The target is the secondary thiamine-phosphate synthase enzyme, or possibly one domain of it. The binder is a minibinder of 91 residues.

Target sequence: MNITASVFINDNESGLYYDDDNWLEELAPFDPSPERYHHNSTGEDNADAHHKRQIMGREVVVAITDGKLHLGPWEHIFYYEFDGRRRKRILVKIIGE

Starting design: QDDDDDDELVALLEINPDPDDDDDDDDVEVIVYIEGFRKDGSSSSSLKYRAKFIQLSEKAFPIGLNEVIKLLIKEFNKKGKKNLLVSLQVV

Computed backbone of the complex, before any changes:
């Protein structure tokens, strides 16, 4: 139910995982107080996760060509939860003839 | 001509990080439950995919979905359609 996770495409290289995490923390640092983020005045502590999800996006579209995912050789589809170990759902729709 | 199985082209992935990860490595085990849907919204199939992913911190564990989506395409593109789009969105 929380809007705190993203789906996006990037290279599958572990240094990038750390770099992304650091970059997002610089843009939207974790701060549970209501002083930085007004959203936290509701009793939430996850305003940073909402911003991180909004920056990274919630959806991707990939072509299927000749019955196969048409990804570049370094492209990987990722799911990333920014608010701990939350359960989320991804809707997958395959369209075409 | 209108005999396409649109309900087999829709799936819901439930990303479920294992809260009792007791493995000997630093990875997080994730269970992806896959439920395909008919056009009327009823479930038509279900699959379970289990994999481990690197945990960078308490909150940072990216989950690669390439193999799950390949499995979905194989399961849900049984008519062998060649040129499609796959859309994924967090809901």
């Amino acid at each position: 139910m929380n809007i705190t996770a993203s789906v996006f495409i990037n290279d599958n290289e572990s240094g990038l995982y750390y770099d992304d995490d650091n970059w997002l923390e610089e843009l939207a640092p974790f701060d549970p107080s209501p002083e930085r983020y007004h959203h936290n005045s509701t009793g939430e502590d996850n305003a940073d996760a909402h911003h991180k999800r909004q920056i990274m996006g919630r959806e991707v579209v990939v072509a299927i060509t000749d019955g196969k995912l048409h990804l570049g050789p370094w492209e990987h589809i990722f799911y990333y939860e920014f608010d701990g170990r939350r359960r989320k759902r991804i809707l997958v729709k395959i369209i075409g003839e | 001509q209108d005999d396409d199985d649109d309900d087999e082209l829709v799936a819901l992935l439930e990303i479920n990080p294992d809260p009792d990860d007791d493995d000997d490595d630093d990875d997080v085990e994730v269970i992806v439950y896959i439920e395909g849907f008919r056009k009327d919204g009823s479930s038509s199939s279900s699959l379970k995919y289990r994999a481990k992913f690197i945990q960078l911190s308490e909150k940072a564990f990216p989950i690669g979905l390439n193999e799950v989506i390949k499995l979905l395409i194989k399961e849900f593109n049984k008519k062998g359609k060649k040129n499609l789009l796959v859309s994924l969105q967090v809901v």

Every structure here is a computed model, and every effect on binding is a computed estimate that no experiment has tested.

The starting design sat against the target largely by extending its β-sheets. Binder strand 5, residues 82 to 91, ran its backbone along two stretches of the target, Arg58 to Ile64 and Arg89 to Ile95. Strand 1 also paired with the target between Lys88 and Ile94, and strand 4 met Tyr79. Between these strands, helix 1 laid Ile69, Leu72 and Ile73 over a greasy patch that included the target's Ile64, Leu69 and Val92. Around the rim the chemistry was more mixed, with target residues such as Tyr17, Asp48, Gly84 and Arg85 facing binder strands 3 and 4 and the loop between them.

Each variant below was built on the working design, meaning the best one so far. Its edits were carried forward only if it came out ahead.

**L84G**

Leu84 lay in binder strand 5. Its backbone hydrogen-bonded with the target's Ile64, and its side chain rested against Ile64, Ile94, Ile95 and Gly96. The edit removed that side chain entirely.

The variant came out ahead in the prediction and became the working design. Gly84 kept the backbone bond to Ile64, while the binder's Phe76, on helix 1, gained contact with Ile64 and Ile95. A likely reason is size: without the leucine, the large aromatic ring may have had more room over the same isoleucines.

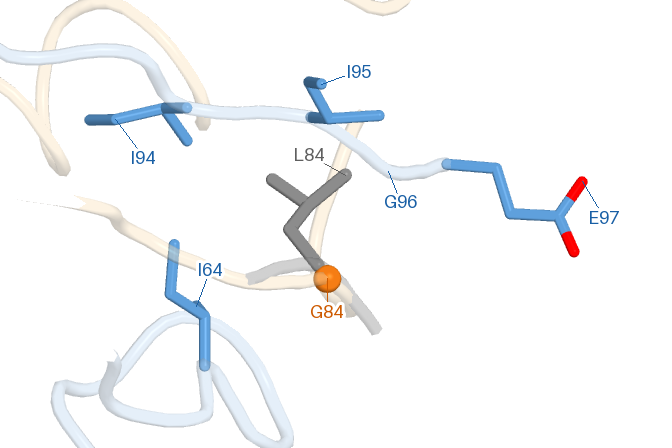
L84G in close-up, with the old side chain in gray, the new residue in orange and the target's Ile64, Ile94, Ile95, Gly96 and Glu97 in blue. Here and below, any dashes link polar atoms that lie close in one sampled model; the text counts only contacts that most of the models share.

**A60R**

Ala60, in binder strand 4, offered only a small methyl group, which touched the target's Tyr80. The edit put a long, positively charged side chain there.

Predicted binding was essentially unchanged, so the edit was not kept. Arg60 hydrogen-bonded through its side chain to the backbone of Gly84 and through its own backbone to Tyr80. Nearby, however, the binder's Lys59 lost its salt bridge with the target's Asp48. One plausible reading is that the new polar contacts and the lost charge pair roughly cancelled.

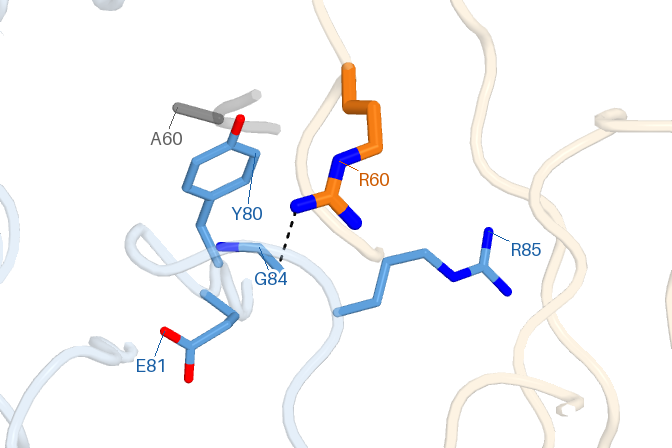
A60R, with the old binder laid onto the new pose, beside the target's Tyr80, Glu81, Gly84 and Arg85.

**P62Q and L85I**

Two edits were made together. Pro62, in strand 4, lay against the target's Tyr17 and Tyr80. Leu85, in strand 5, touched Val61 and Ala63 while its backbone bonded with Ile95.

This pair was predicted to weaken binding, and the working design stayed as it was. Gln62 gave up both tyrosines for a side-chain hydrogen bond to the backbone of Tyr79. Ile85 kept its backbone bond and its contact with Val61 but lost Ala63. Several strand 1 contacts also disappeared, including that of Leu9 with Ile94. Losing greasy contact may explain the drop, but the variant cannot say which edit was responsible.

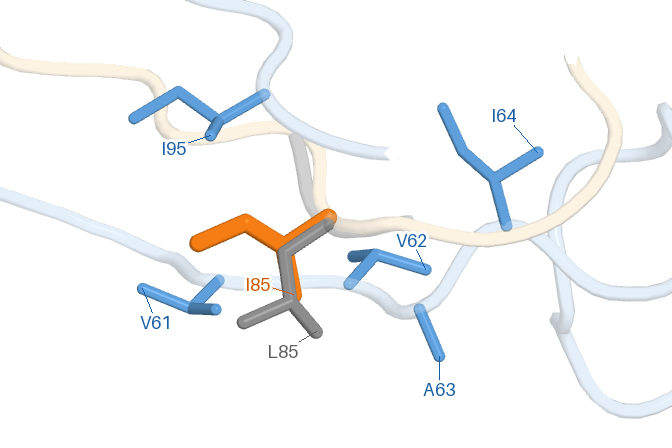
L85I in close-up, with the target's Val61, Val62, Ala63, Ile64 and Ile95.

**L9I**

Leu9, in strand 1, bonded through its backbone with the target's Ile94 and rested its side chain on the same residue. The edit swapped one greasy side chain for another of equal size but different branching.

In the prediction it made no real difference, and Leu9 stayed. Ile9 kept the backbone bond, though its side-chain contact with Ile94 was no longer seen. The backbone pairing, which the edit left alone, probably matters more here than the exact side chain.

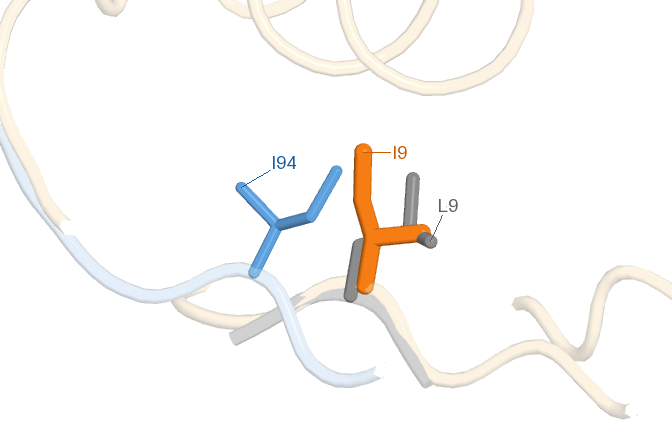
L9I in close-up, beside the target's Ile94.

**Q55N, F76E and V91E**

Three edits were combined. Gln55, in strand 3, made only a marginal contact with the target's Arg85. Phe76, on helix 1, covered Ile64, Ile94, Ile95 and Gly96. Val91, at the end of strand 5, paired with Arg89 through its backbone and touched it with its side chain.

Predicted affinity decreased, and none of the edits was adopted. Asn55 made no lasting contact, Glu76 retained only Ile94, and Glu91 kept its backbone pairing but not its side-chain contact. A charged glutamate is a poor match for the isoleucines that Phe76 had covered, which is a likely contributor, though the three effects were not separated.

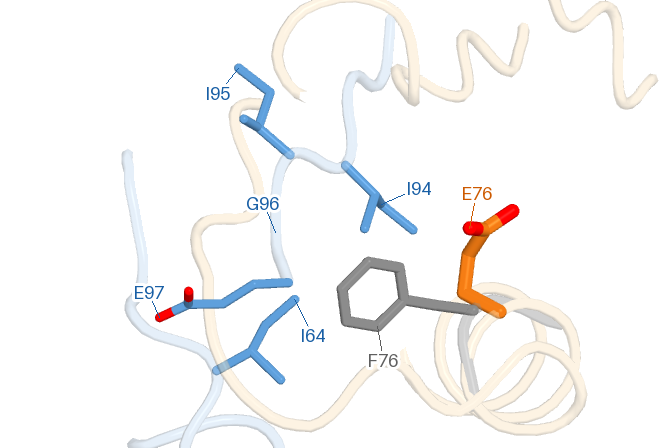
F76E in close-up, with the target's Ile64, Ile94, Ile95, Gly96 and Glu97.

**L65D**

Leu65 sat in the loop between strand 4 and helix 1. It bonded with the target's Ile77 through its backbone and lay against Ile77 and Tyr79. The edit replaced this greasy side chain with a small acid.

The variant fell behind in the prediction, and Leu65 was retained. Asp65 lost both the backbone bond and the two side-chain contacts, keeping only a glancing touch on His76. Because this was a single edit, the predicted loss can be assigned to it. Placing a negative charge where leucine had met an isoleucine and a tyrosine is the likely cause.

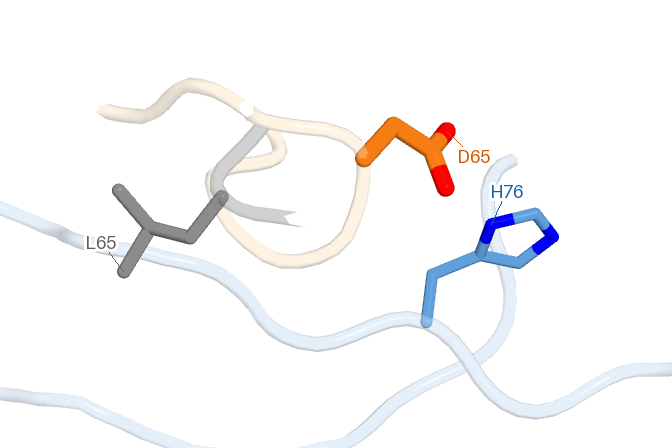
L65D, with the old binder laid onto the new pose, beside the target's His76.

**K59G and P62Q**

Lys59, in the loop before strand 4, touched the target's Phe30, formed a salt bridge with Asp48 and bonded with Gly84 through its backbone. Pro62 again lay against Tyr17 and Tyr80. Both were changed at once.

Predicted binding was improved, and the two edits joined the working design. Gly59 gave up the salt bridge but bonded through its backbone with both Asp83 and Gly84. Gln62 held on to Tyr17 and Tyr80 and added Phe8. Nearby, the binder's Ser57 gained a hydrogen bond to Asp21. The small, flexible glycine may have let the loop settle closer to the target's backbone, but the credit belongs to the pair.

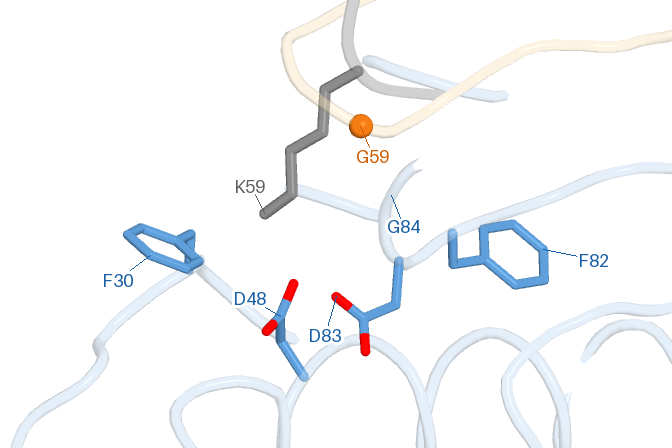
K59G in close-up, with the target's Phe30, Asp48, Phe82, Asp83 and Gly84.

**S87T**

Ser87, in strand 5, met the target only through backbone bonds with Lys93. The edit kept the hydroxyl and added a methyl group.

The prediction barely moved, and serine stayed. Thr87 preserved the backbone pairing, touched Val61 and added a side-chain hydrogen bond to the backbone of Lys93. These extra contacts brought no predicted gain, and the model does not show why.

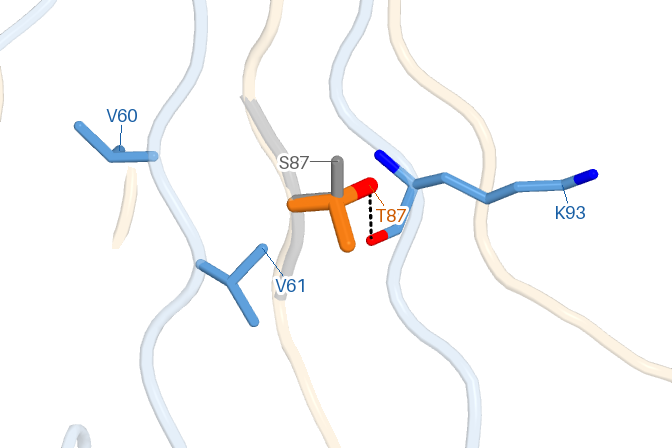
S87T in close-up, beside the target's Val60, Val61 and Lys93.

**S57L**

Ser57, in strand 3, hydrogen-bonded to the target's Asp21. Leucine is larger and greasy, and its side chain cannot make such a bond.

Predicted affinity was about the same, so the edit was dropped. Leu57 still reached Asp21 through its backbone, but the neighboring Gly59 lost its backbone bonds with Asp83 and Gly84. Those losses would suggest a poorer result than the one predicted, so the contacts leave the near tie unexplained.

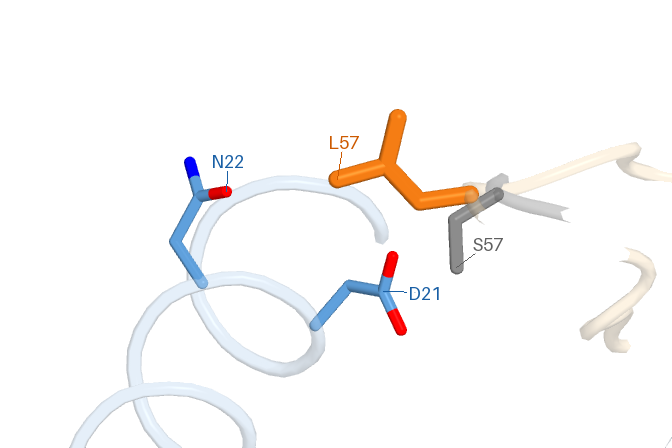
S57L in close-up, beside the target's Asp21 and Asn22.

**L72N and L85F**

Leu72, on helix 1, rested against the target's Val92. Leu85, in strand 5, touched Val61 and Ala63 and bonded with Ile95 through its backbone. One edit introduced a polar side chain, the other a bulky aromatic one.

Predicted binding was greatly reduced, and both edits were rejected. Asn72 lost its hold on Val92, whereas Phe85 kept every contact listed for leucine. Contacts elsewhere also went, among them Leu12 with Leu91. Polar asparagine is ill suited to a spot facing valine, but the larger ring at position 85 may have contributed too.

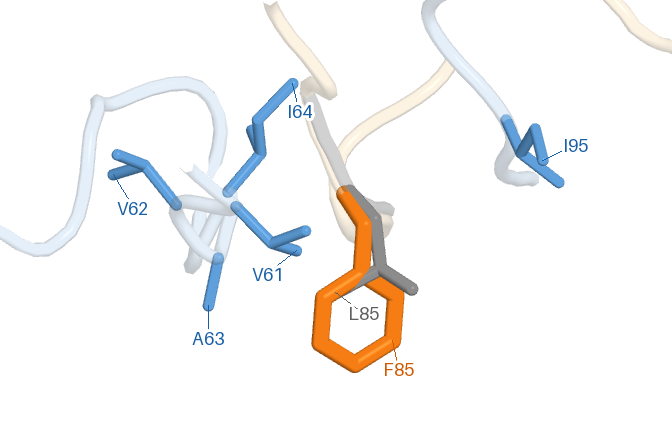
L85F in close-up, with the target's Val61, Val62, Ala63, Ile64 and Ile95.

**F61S and V86Q**

Phe61, in strand 4, lay against the target's Tyr79 and Glu81 and bonded with Glu81 through its backbone. Val86, in strand 5, bonded with Val62 through its backbone and touched Val62, Ile64 and Ile94.

This variant was predicted to weaken binding severely, and the working design was left alone. The whole binder shifted on the target. Ser61 kept only its backbone bonding, while Gln86 paired with Ile64 and Ile95 instead of Val62 and touched Gly96. Both edits replaced greasy side chains with polar ones, a likely reason for the loss, but their shares cannot be told apart.

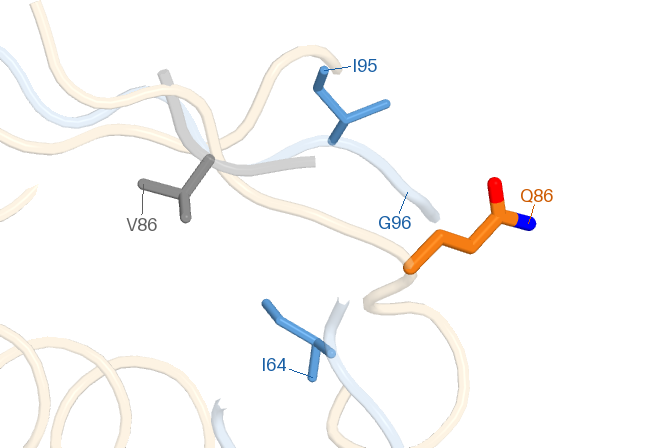
V86Q, with the old binder laid onto the new pose, beside the target's Ile64, Ile95 and Gly96.

**L12Q, E14R and L88M**

Leu12, in strand 1, touched the target's Leu91. Glu14, in the same strand, formed salt bridges with Arg87 and Arg89. Leu88, in strand 5, paired with Val60 through its backbone and covered Val60, Ile90 and Val92.

Taken together, the edits left predicted binding where it was, and they were not kept. Gln12 hydrogen-bonded to Arg89, and Met88 kept Val60 and Val92 while exchanging Ile90 for Ile77. Arg14 placed a positive charge near Arg89, normally an unfavorable match. The other two edits may have offset that cost, but this combination cannot show it.

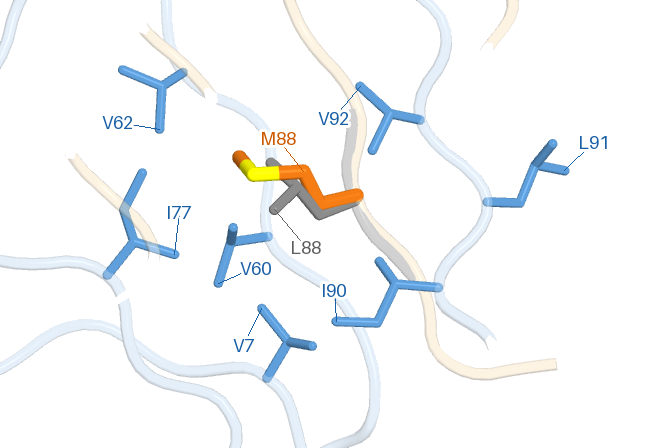
L88M in close-up, with the target's Val7, Val60, Val62, Ile77, Ile90, Leu91 and Val92.

**V10I**

Val10, in strand 1, touched the target's Lys93. Isoleucine is the same kind of side chain with one more carbon.

There was no meaningful change in the prediction, and valine remained. Ile10 met Lys93 just as before, so the added bulk seems to have found nothing new to cover.

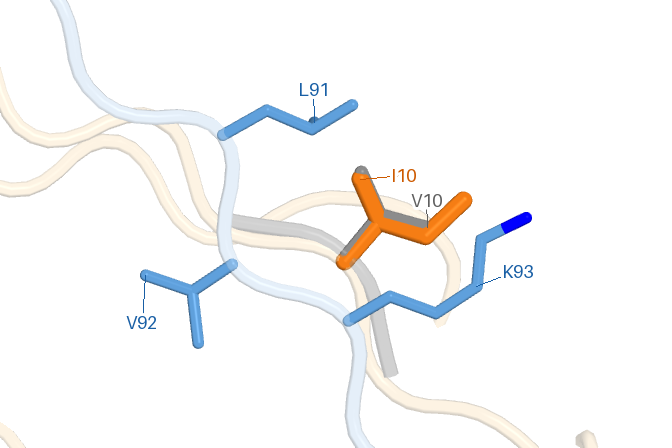
V10I in close-up, with the target's Leu91, Val92 and Lys93.

**E8Q, L9N and F61W**

Glu8, in strand 1, lay against the target's Lys93 and Ile95. Leu9 paired with Ile94 and touched it. Phe61, in strand 4, covered Tyr79 and Glu81 and bonded with Glu81 through its backbone.

The combination finished level with the working design, which was kept. Gln8 lost its contacts, while Asn9 held both its pairing and its touch on Ile94. Trp61 kept Phe61's contacts and added a side-chain hydrogen bond to the backbone of Gly84. That gain may have balanced losses elsewhere, though the edits were not tested apart.

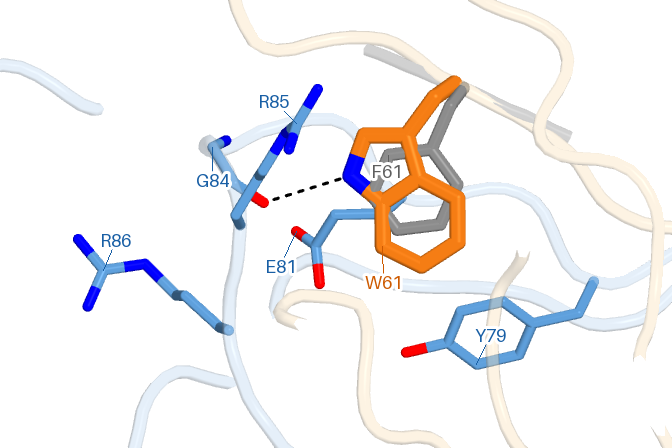
F61W in close-up, with the target's Tyr79, Glu81, Gly84, Arg85 and Arg86.

**F76L, L85F and L88F**

Phe76, on helix 1, covered Ile64, Ile94, Ile95 and Gly96. Leu85 touched Val61 and Ala63, and Leu88 covered Val60, Ile90 and Val92. Both strand 5 leucines also held backbone pairings.

The variant came out behind in the prediction, so all three edits were set aside. Leu76 reached only Ile94. Phe85 kept its contacts, and Phe88 traded Ile90 for Ile77. The smaller side chain at position 76 covered less of the isoleucine patch, which may account for part of the loss.

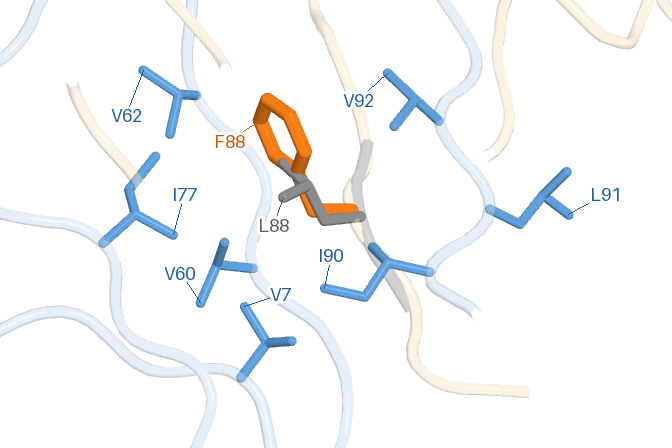
L88F in close-up, with the target's Val7, Val60, Val62, Ile77, Ile90, Leu91 and Val92.

**A60R, F76W and L85I**

Ala60, now following Gly59, only grazed the target's Asp21, Glu81 and Phe82. Phe76 covered Ile64, Ile94, Ile95 and Gly96. Leu85 touched Val61 and Ala63 and paired with Ile95.

Predicted affinity increased, and all three edits entered the working design. Arg60 formed salt bridges with Asp21 and Glu25, despite lying near the target's positively charged Lys52. Trp76 stayed on Ile94, Ile95 and Gly96, while Ile85 kept its pairing and Val61 but lost Ala63. The new pairing of opposite charges is a likely contributor, but the three edits were never separated in this setting.

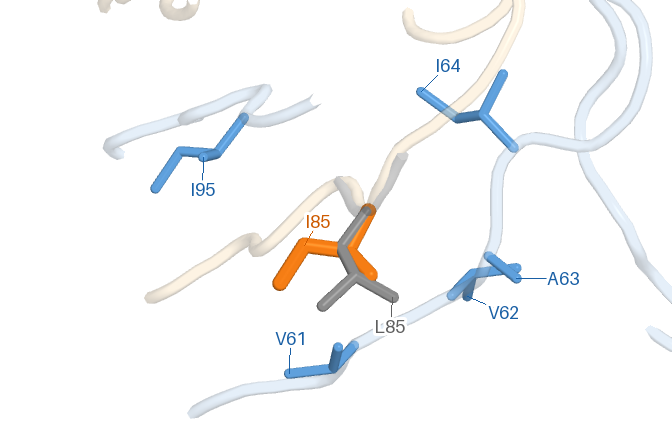
L85I in close-up, with the target's Val61, Val62, Ala63, Ile64 and Ile95.

**The final design and what this target wants**

This last variant was the overall best, predicted to bind far more strongly than the starting design. It carried L84G, K59G, P62Q, A60R, F76W and L85I.

Final design: QDDDDDDELVALLEINPDPDDDDDDDDVEVIVYIEGFRKDGSSSSSLKYRAKFIQLSEGRFQIGLNEVIKLLIKEWNKKGKKNGIVSLQVV

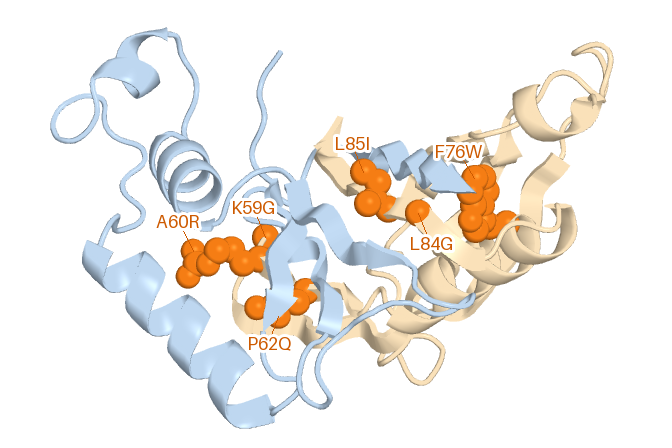
The whole final complex, with the target in pale blue, the binder in pale orange and the side chains that differ from the start as orange spheres.

The predictions favor a binder that extends the target's strands through its own strands 1, 4 and 5 and covers the patches between them with greasy side chains. Leucine at 65 has the clearest support, since aspartate alone was enough to cost predicted affinity. Leucine at 72 and valine at 86 also look worth keeping, although their polar replacements were tested only alongside other edits.

Position 84 favors glycine, the one gain traced to a single edit. Position 76, facing Ile94 and Ile95, appears to want a large aromatic: tryptophan was part of an improved set, while glutamate and leucine appeared in weaker ones. Position 85 is less settled. Isoleucine featured in both a losing and a winning combination, and phenylalanine only in losing ones.

At the rim, glycine at 59 with glutamine at 62 is favored as a pair; glutamine had also appeared in a losing set while Lys59 was still present. Arginine at 60 did little alone, but came out ahead in company once Gly59 was in place and it could reach Asp21 and Glu25. Positions 9, 10, 57 and 87 tolerated the changes tried and offer little obvious leverage. Above all, the predictions advise against putting polar or charged side chains against the target's isoleucines and valines.